# Substitutions in a minibinder against a Rhodomicrobium anti-sigma-factor antagonist

The starting design is a 65-residue minibinder that lays its second and third helices, and the loop between them, against a mostly helical face of an anti-sigma-factor antagonist from Rhodomicrobium.

Target: MSSDAIDQTKARSLELEGDLRPRDASALHEALLVALSGEDEILVDARRVTSLDVSILQVLIAADIAGEKLGRTITLLRVPEGAVEASFARAGLAIPPGFSLTQSALSR

Starting design: SKEELRKKYIGEHEEFIKELESRENPNIFLLEAAKVGLKMLESGPYMDNLDSYHSLFLSLKKMAQ

The two are predicted to dock like this:
């Protein structure tokens, strides 16, 4: 087994879909914990989300804050004026300024 | 009442955060998640979300080993 320690920075992609409920928060938290441990850039694709429970928003915000402290970047892809923004607004929360609306290909 | 639950959950979050911060190498993601939860209880719309806050809080406690 040769060494695979020749590193390249690469983005980790996580896809969220549908109605994410409180029961989904632990799995998302674990997935983000793993991604933050190993990747400089993490892409969370939420374009197919129909609703986010406040516990999901809490995890996403915490990941953004923790990522900043770890030197990681988290992008939250979402439909403009869509379900993700509605979920944040319903919870009375601002979307963290580090979350871009589009992935890096559009937000040069 | 919902206001009594909110106050209870605020206290639980404060105790949990204090305990995490007392550890030598606390998991930063768990700590920040707990702090966000506390902020949402203190200043966010809590009335429709109390069950969600509690469910996540219990998950965070389970993960805090």
């Amino acid at each position: 087994m040769s060494s695979d320690a020749i590193d390249q920075t690469k983005a980790r992609s996580l896809e969220l879909e549908g109605d994410l409920r409180p029961r989904d928060a632990s799995a998302l938290h674990e997935a983000l914990l793993v991604a933050l441990s190993g990747e400089d850039e993490i892409l969370v694709d939420a374009r197919r989300v129909t609703s986010l429970d406040v516990s999901i928003l809490q995890v996403l915000i915490a990941a953004d804050i923790a990522g900043e402290k770890l030197g990681r970047t988290i992008t939250l892809l979402r439909v403009p004026e869509g379900a993700v923004e509605a979920s944040f607004a319903r919870a009375g929360l601002a979307i963290p300024p580090g979350f871009s609306l589009t992935q890096s290909a559009l937000s040069r | 009442s919902k206001e009594e639950l909110r106050k209870k959950y605020i206290g639980e979050h404060e105790e949990f955060i204090k305990e995490l911060e007392s550890r030598e190498n606390p998991n930063i993601f768990l700590l920040e998640a707990a702090k966000v939860g506390l902020k949402m209880l203190e200043s966010g719309p809590y009335m429709d979300n109390l069950d969600s806050y509690h469910s996540l809080f219990l998950s965070l406690k389970k993960m805090a080993q």

On binder helix 2, Phe29 sits among mostly nonpolar target residues, and Glu32 forms a salt bridge with target Lys69. The loop meets target Val54, Ala91 and Gly92, while helix 3 runs past target Asp53, Gln58 and His29.

All structures and outcomes here are model predictions, not experimental results. Each design is made from, and compared with, the best so far, called the incumbent.

## Helix 2

Do Ile28Trp and Glu32Gly together improve recognition of the target?

Prediction: No, recognition worsens. In the incumbent, Ile28 rests on target Ala66 and Lys69, and Glu32 lies against target Ala62 and Ile65 while pairing with Lys69. The variant cannot be placed reliably on the target. Tryptophan adds bulk, and glycine removes the charge and may loosen the helix, but their effects cannot be separated.

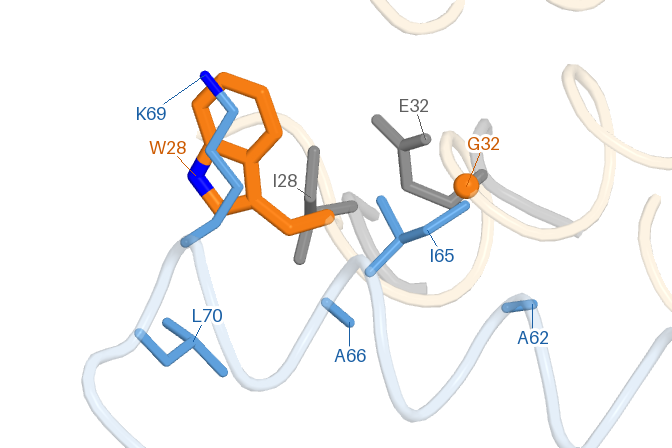
Ile28Trp and Glu32Gly near target Ile65, Ala66 and Lys69, with old side chains gray, new ones orange and target residues blue. In every panel, a dashed line is a polar contact in that particular model; only those that persist from model to model count as bonds in the text.

Does Glu32Asp give a stronger binder, a weaker binder, or no change?

Prediction: A weaker binder. Aspartate keeps the negative charge but is one carbon shorter, and no dependable bound arrangement emerges. It may lack the reach to meet target Ile65 and Lys69 as glutamate does.

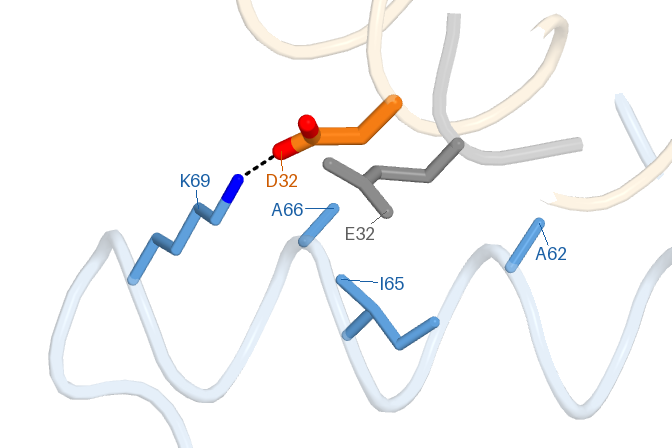
Glu32Asp beside target Ala62, Ile65 and Lys69.

Is Phe29Lys beneficial, detrimental, or neutral?

Prediction: Detrimental. The phenylalanine ring nestles between target helices, touching His29, Leu32, Leu33 and Leu36 on one and Ala62, Ala63 and Ala66 on the other. With lysine, the binder's placement is uncertain, plausibly because burying a charge in this greasy pocket is costly.

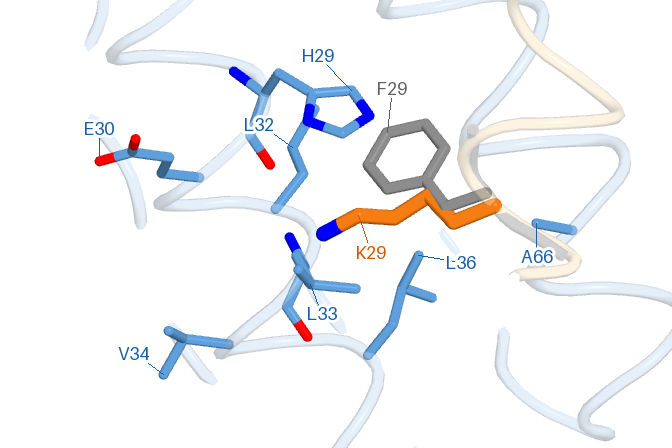
Phe29Lys, overlaid on the incumbent's pose, near target Leu32, Leu33 and Leu36.

## The loop and its flanking helices

Does Asn49Glu favor binding or disfavor it?

Prediction: Neither, it seems. Both side chains lean from the binder's loop onto target Val54. Glutamate also brings its negative charge near that of target Asp53, with no evident net cost. The incumbent keeps Asn49.

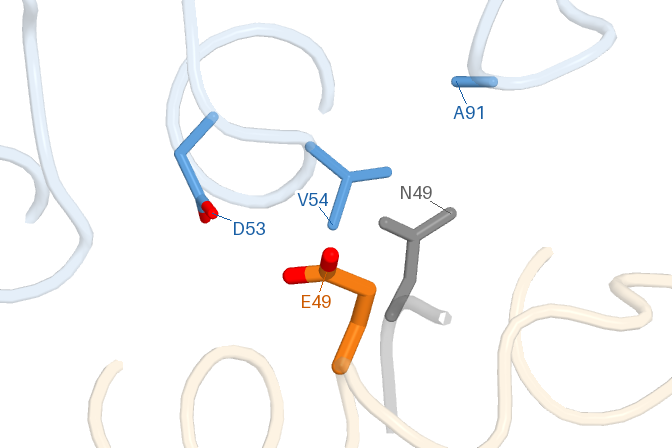
Asn49Glu with target Asp53, Val54 and Ala91.

Does Leu56Ile confer improved recognition of the target?

Prediction: No; recognition is essentially unaffected. This helix 3 position stays against target Ser55 and Gln58 and trades Val59 for Ala25. Elsewhere, binder Glu32 gains packing against target Lys69 and loses it against Ala62. The exchanges appear to balance, and Leu56 stays.

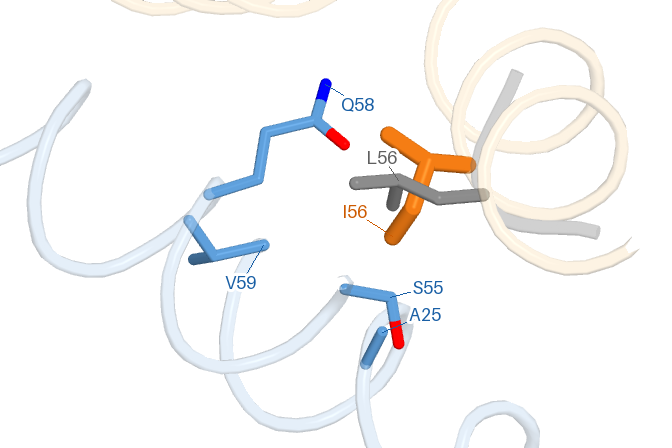
Leu56Ile among target Ala25, Ser55, Gln58 and Val59.

Where does Glu32Phe with Asn49Pro belong: stronger binder, weaker binder, or no change?

Prediction: Weaker binder. The original residues supply the salt bridge to target Lys69 and a contact with target Val54, whereas the variant has no trustworthy fit. Phenylalanine cannot pair with a charge as glutamate does, and proline restricts the loop's backbone; either or both could be responsible.

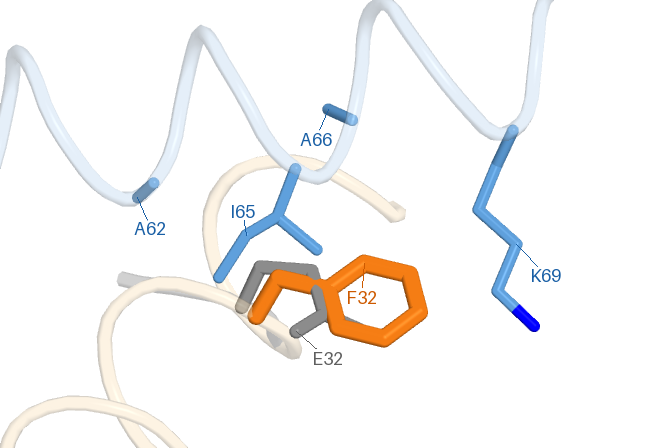
Glu32Phe next to target Ile65, Ala66 and Lys69.

Which label suits Ile28Ala: beneficial, detrimental, or neutral?

Prediction: Detrimental. Isoleucine reaches from helix 2 to target Ala66 and Lys69, and trimming it to a methyl group leaves the complex poorly defined. Its nonpolar bulk probably helps seat this part of the helix.

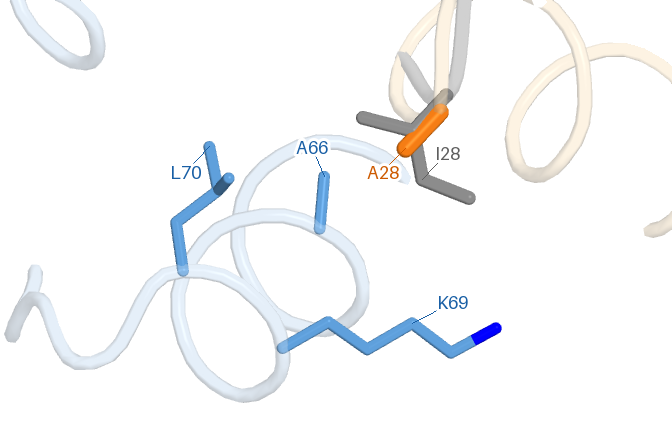
Ile28Ala opposite target Ala66, Lys69 and Leu70.

Is binding favored or disfavored by Glu32Tyr?

Prediction: Neither, apparently. Tyrosine gives up the salt bridge and the contact with target Ala62, but lies against target Ile65 and Lys69. Set beside the aspartate result, this suggests that reach matters more here than negative charge. The incumbent retains Glu32.

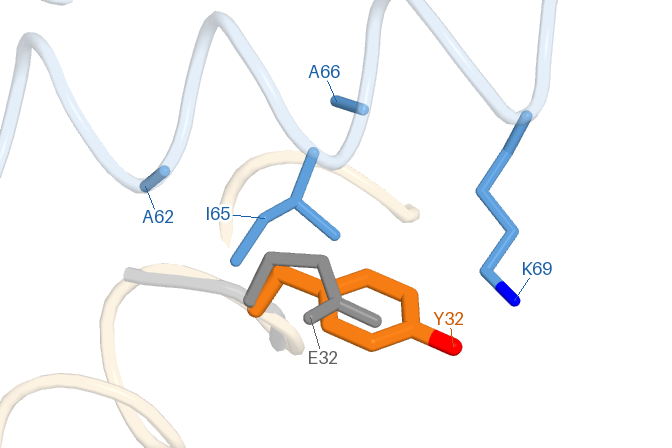
Glu32Tyr alongside target Ala62, Ile65 and Lys69.

Does Phe29His improve recognition of the target?

Prediction: No, recognition worsens. Histidine offers a ring to the pocket lined by target Leu33 and Leu36, yet the binder finds no convincing position. Being smaller and more polar than phenylalanine, it probably suits that lining poorly.

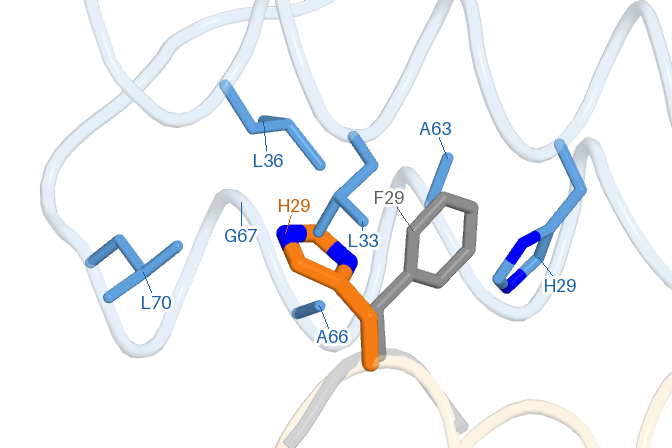
Binder Phe29His, superimposed on the incumbent's pose, near target His29, Leu33 and Leu36.

Do Glu32Arg and Pro45Ile make a stronger binder, a weaker one, or no difference?

Prediction: A weaker binder. Before the change, Glu32 pairs with target Lys69 and the loop's Pro45 rests on target Ala91 and Gly92; afterward, the complex is too uncertain to assign contacts. Arginine might repel that lysine, but the loop substitution could also contribute.

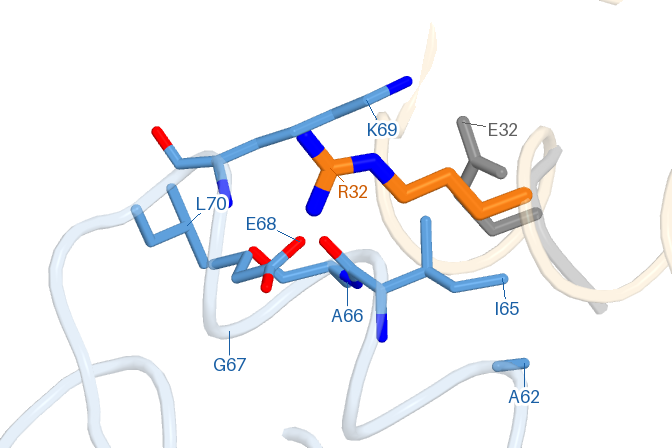
Glu32Arg, laid onto the incumbent's pose, near target Ile65, Glu68 and Lys69.

Would Phe29Asn count as beneficial, detrimental, or neutral?

Prediction: Detrimental. As with lysine and histidine, no reliable complex results. A small polar amide is unlikely to replace the broad nonpolar surface that phenylalanine presents to the target's leucines and alanines.

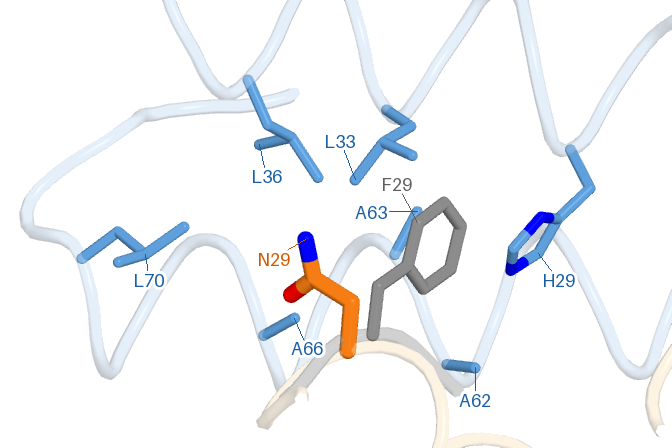
Phe29Asn, overlaid on the incumbent's pose, near target Leu33, Leu36 and Ala62.

Does Asp48Asn favor binding or disfavor it?

Prediction: Neither, it seems. This loop position makes no lasting contact with the target in either form, which may be why its charge matters little. Binder Glu32 slips away from target Ala62 without apparent consequence. The starting design remains the incumbent.

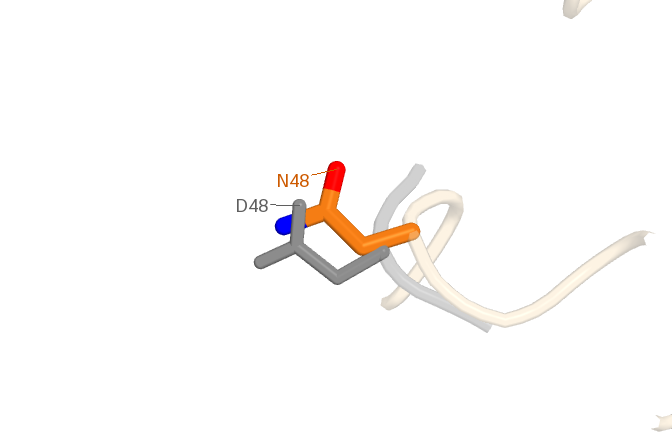
Asp48Asn, with no target residue near enough to draw.

## Helix 3 and the loop before it

Does Tyr53Leu confer improved recognition of the target?

Prediction: Yes, recognition improves greatly. Tyrosine presses against target Val54, while leucine only grazes target Val54 and Gln58, so the contacts do not explain the gain. A smaller side chain that readily forms helices may let helix 3 settle better, though that is conjecture. This design becomes the incumbent.

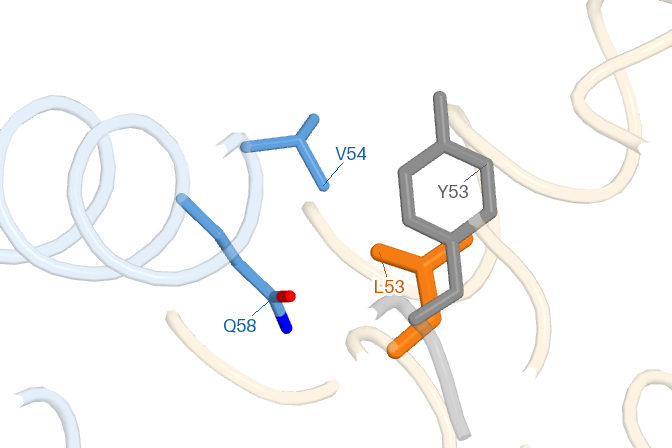
Tyr53Leu facing target Val54 and Gln58.

How should Tyr46Val with Leu60Glu be sorted: stronger binder, weaker binder, or no change?

Prediction: No appreciable change. In the loop, Tyr46 brushes target Ala91 and Leu93, while valine holds no consistent contact. On helix 3, Glu60 keeps leucine's packing against target His29 and adds a hydrogen bond to it. Binder Met40 loses touch with target Leu93. Gains and losses may cancel, and neither substitution is kept.

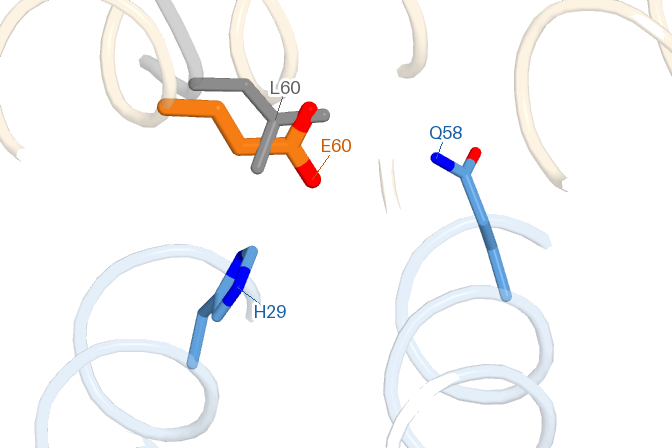
Leu60Glu with target His29 and Gln58.

Is Pro45Lys best labelled beneficial, detrimental, or neutral?

Prediction: Beneficial. In the current incumbent, Pro45 no longer engages the target steadily. Lysine makes a hydrogen bond to the backbone of target Gly92, which plausibly tethers the loop, although binder Met40 parts from target Leu93. Lys45 joins Leu53 in the incumbent.

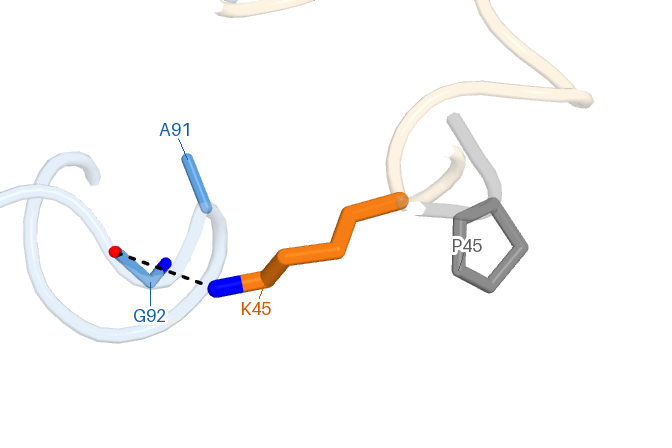
Pro45Lys beside target Ala91 and Gly92.

Does Ser52Tyr favor binding or disfavor it?

Prediction: It disfavors binding. The incumbent's Ser52, on helix 3, now sits against target Pro22, and tyrosine does likewise, so the contacts leave the decline unexplained. The large ring may be awkward to accommodate. Serine stays.

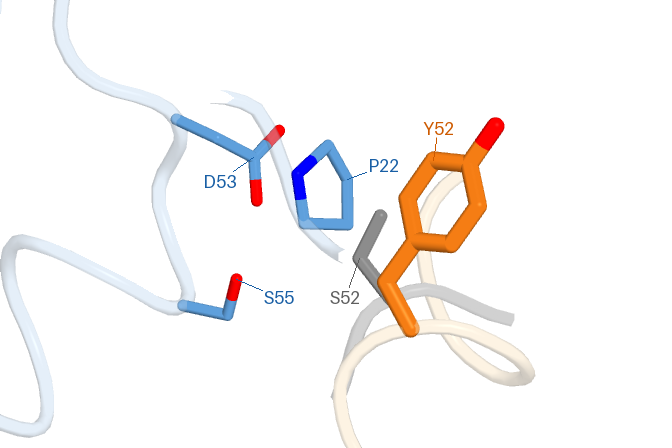
Ser52Tyr near target Pro22, Asp53 and Ser55.

## Helix 2 opposite target His29 and Gln58

Do Leu30Ile and Ala33Thr together improve recognition of the target?

Prediction: Yes, recognition improves. Leu30 rests on target His29, whereas isoleucine only skims it and target Leu33. Thr33 preserves alanine's backbone hydrogen bond to target Gln58, adds a hydrogen bond to target His29, and fits against His29, Gln58 and Ala62. Threonine's hydroxyl and methyl groups seem suited to this partly polar patch, but neither substitution is tested alone, so the credit belongs to the pair. Both are carried forward.

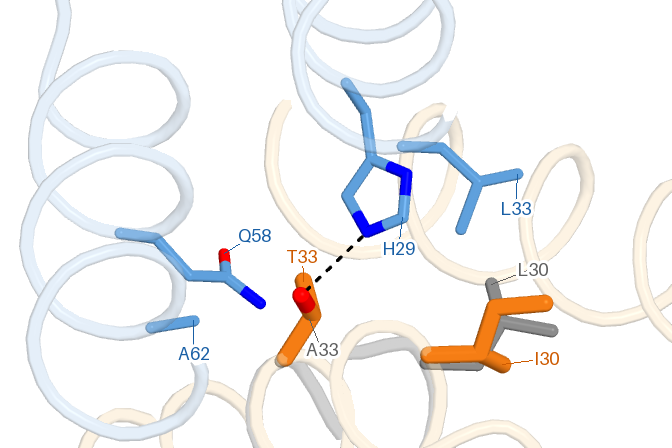
Leu30Ile and Ala33Thr among target His29, Leu33, Gln58 and Ala62.

## The whole interface

The best design overall carries Leu30Ile, Ala33Thr, Pro45Lys and Tyr53Leu. It is predicted to bind far better than the start, with a confidently modelled interface.

Final design: SKEELRKKYIGEHEEFIKELESRENPNIFILETAKVGLKMLESGKYMDNLDSLHSLFLSLKKMAQ

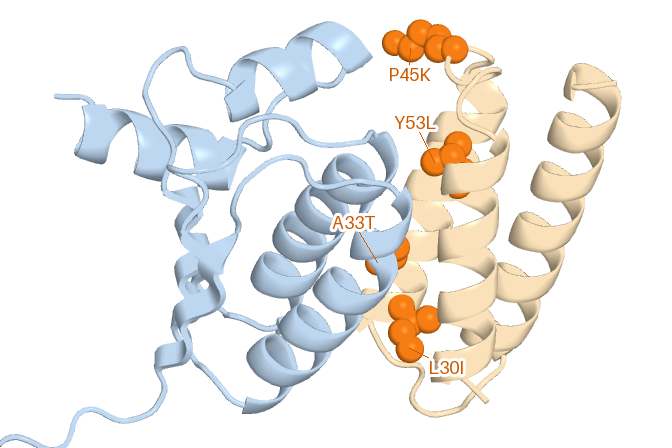
The final complex, with the target pale blue, the binder pale orange and side chains that differ from the start as orange spheres.

What does this target want from a binder?

On helix 2, the predictions favor nonpolar bulk: Phe29 in the target's leucine and alanine pocket, with Ile28 beside it. Position 32 appears to need enough length to reach target Ile65 and Lys69, which glutamate and tyrosine both provide. Ile30 and Thr33 are favored together, with threonine linking target His29 and Gln58. Binder Val36 and Met40, and Met63 on helix 3, add packing, though no alternatives are tested.

On helix 3, the predictions strongly favor leucine over tyrosine at 53, prefer small serine at 52, and accept leucine or isoleucine at 56. In the loop, they favor Lys45, which bonds to the target's backbone at Gly92. In the final design, binder Tyr46 also bonds to the backbone of target Ala91, while Asn49 rests on target Val54 and Leu60 on target His29.

The predictions argue against polar or charged residues at binder position 29, shortening to alanine at 28 or aspartate at 32, and tyrosine at 52 or 53.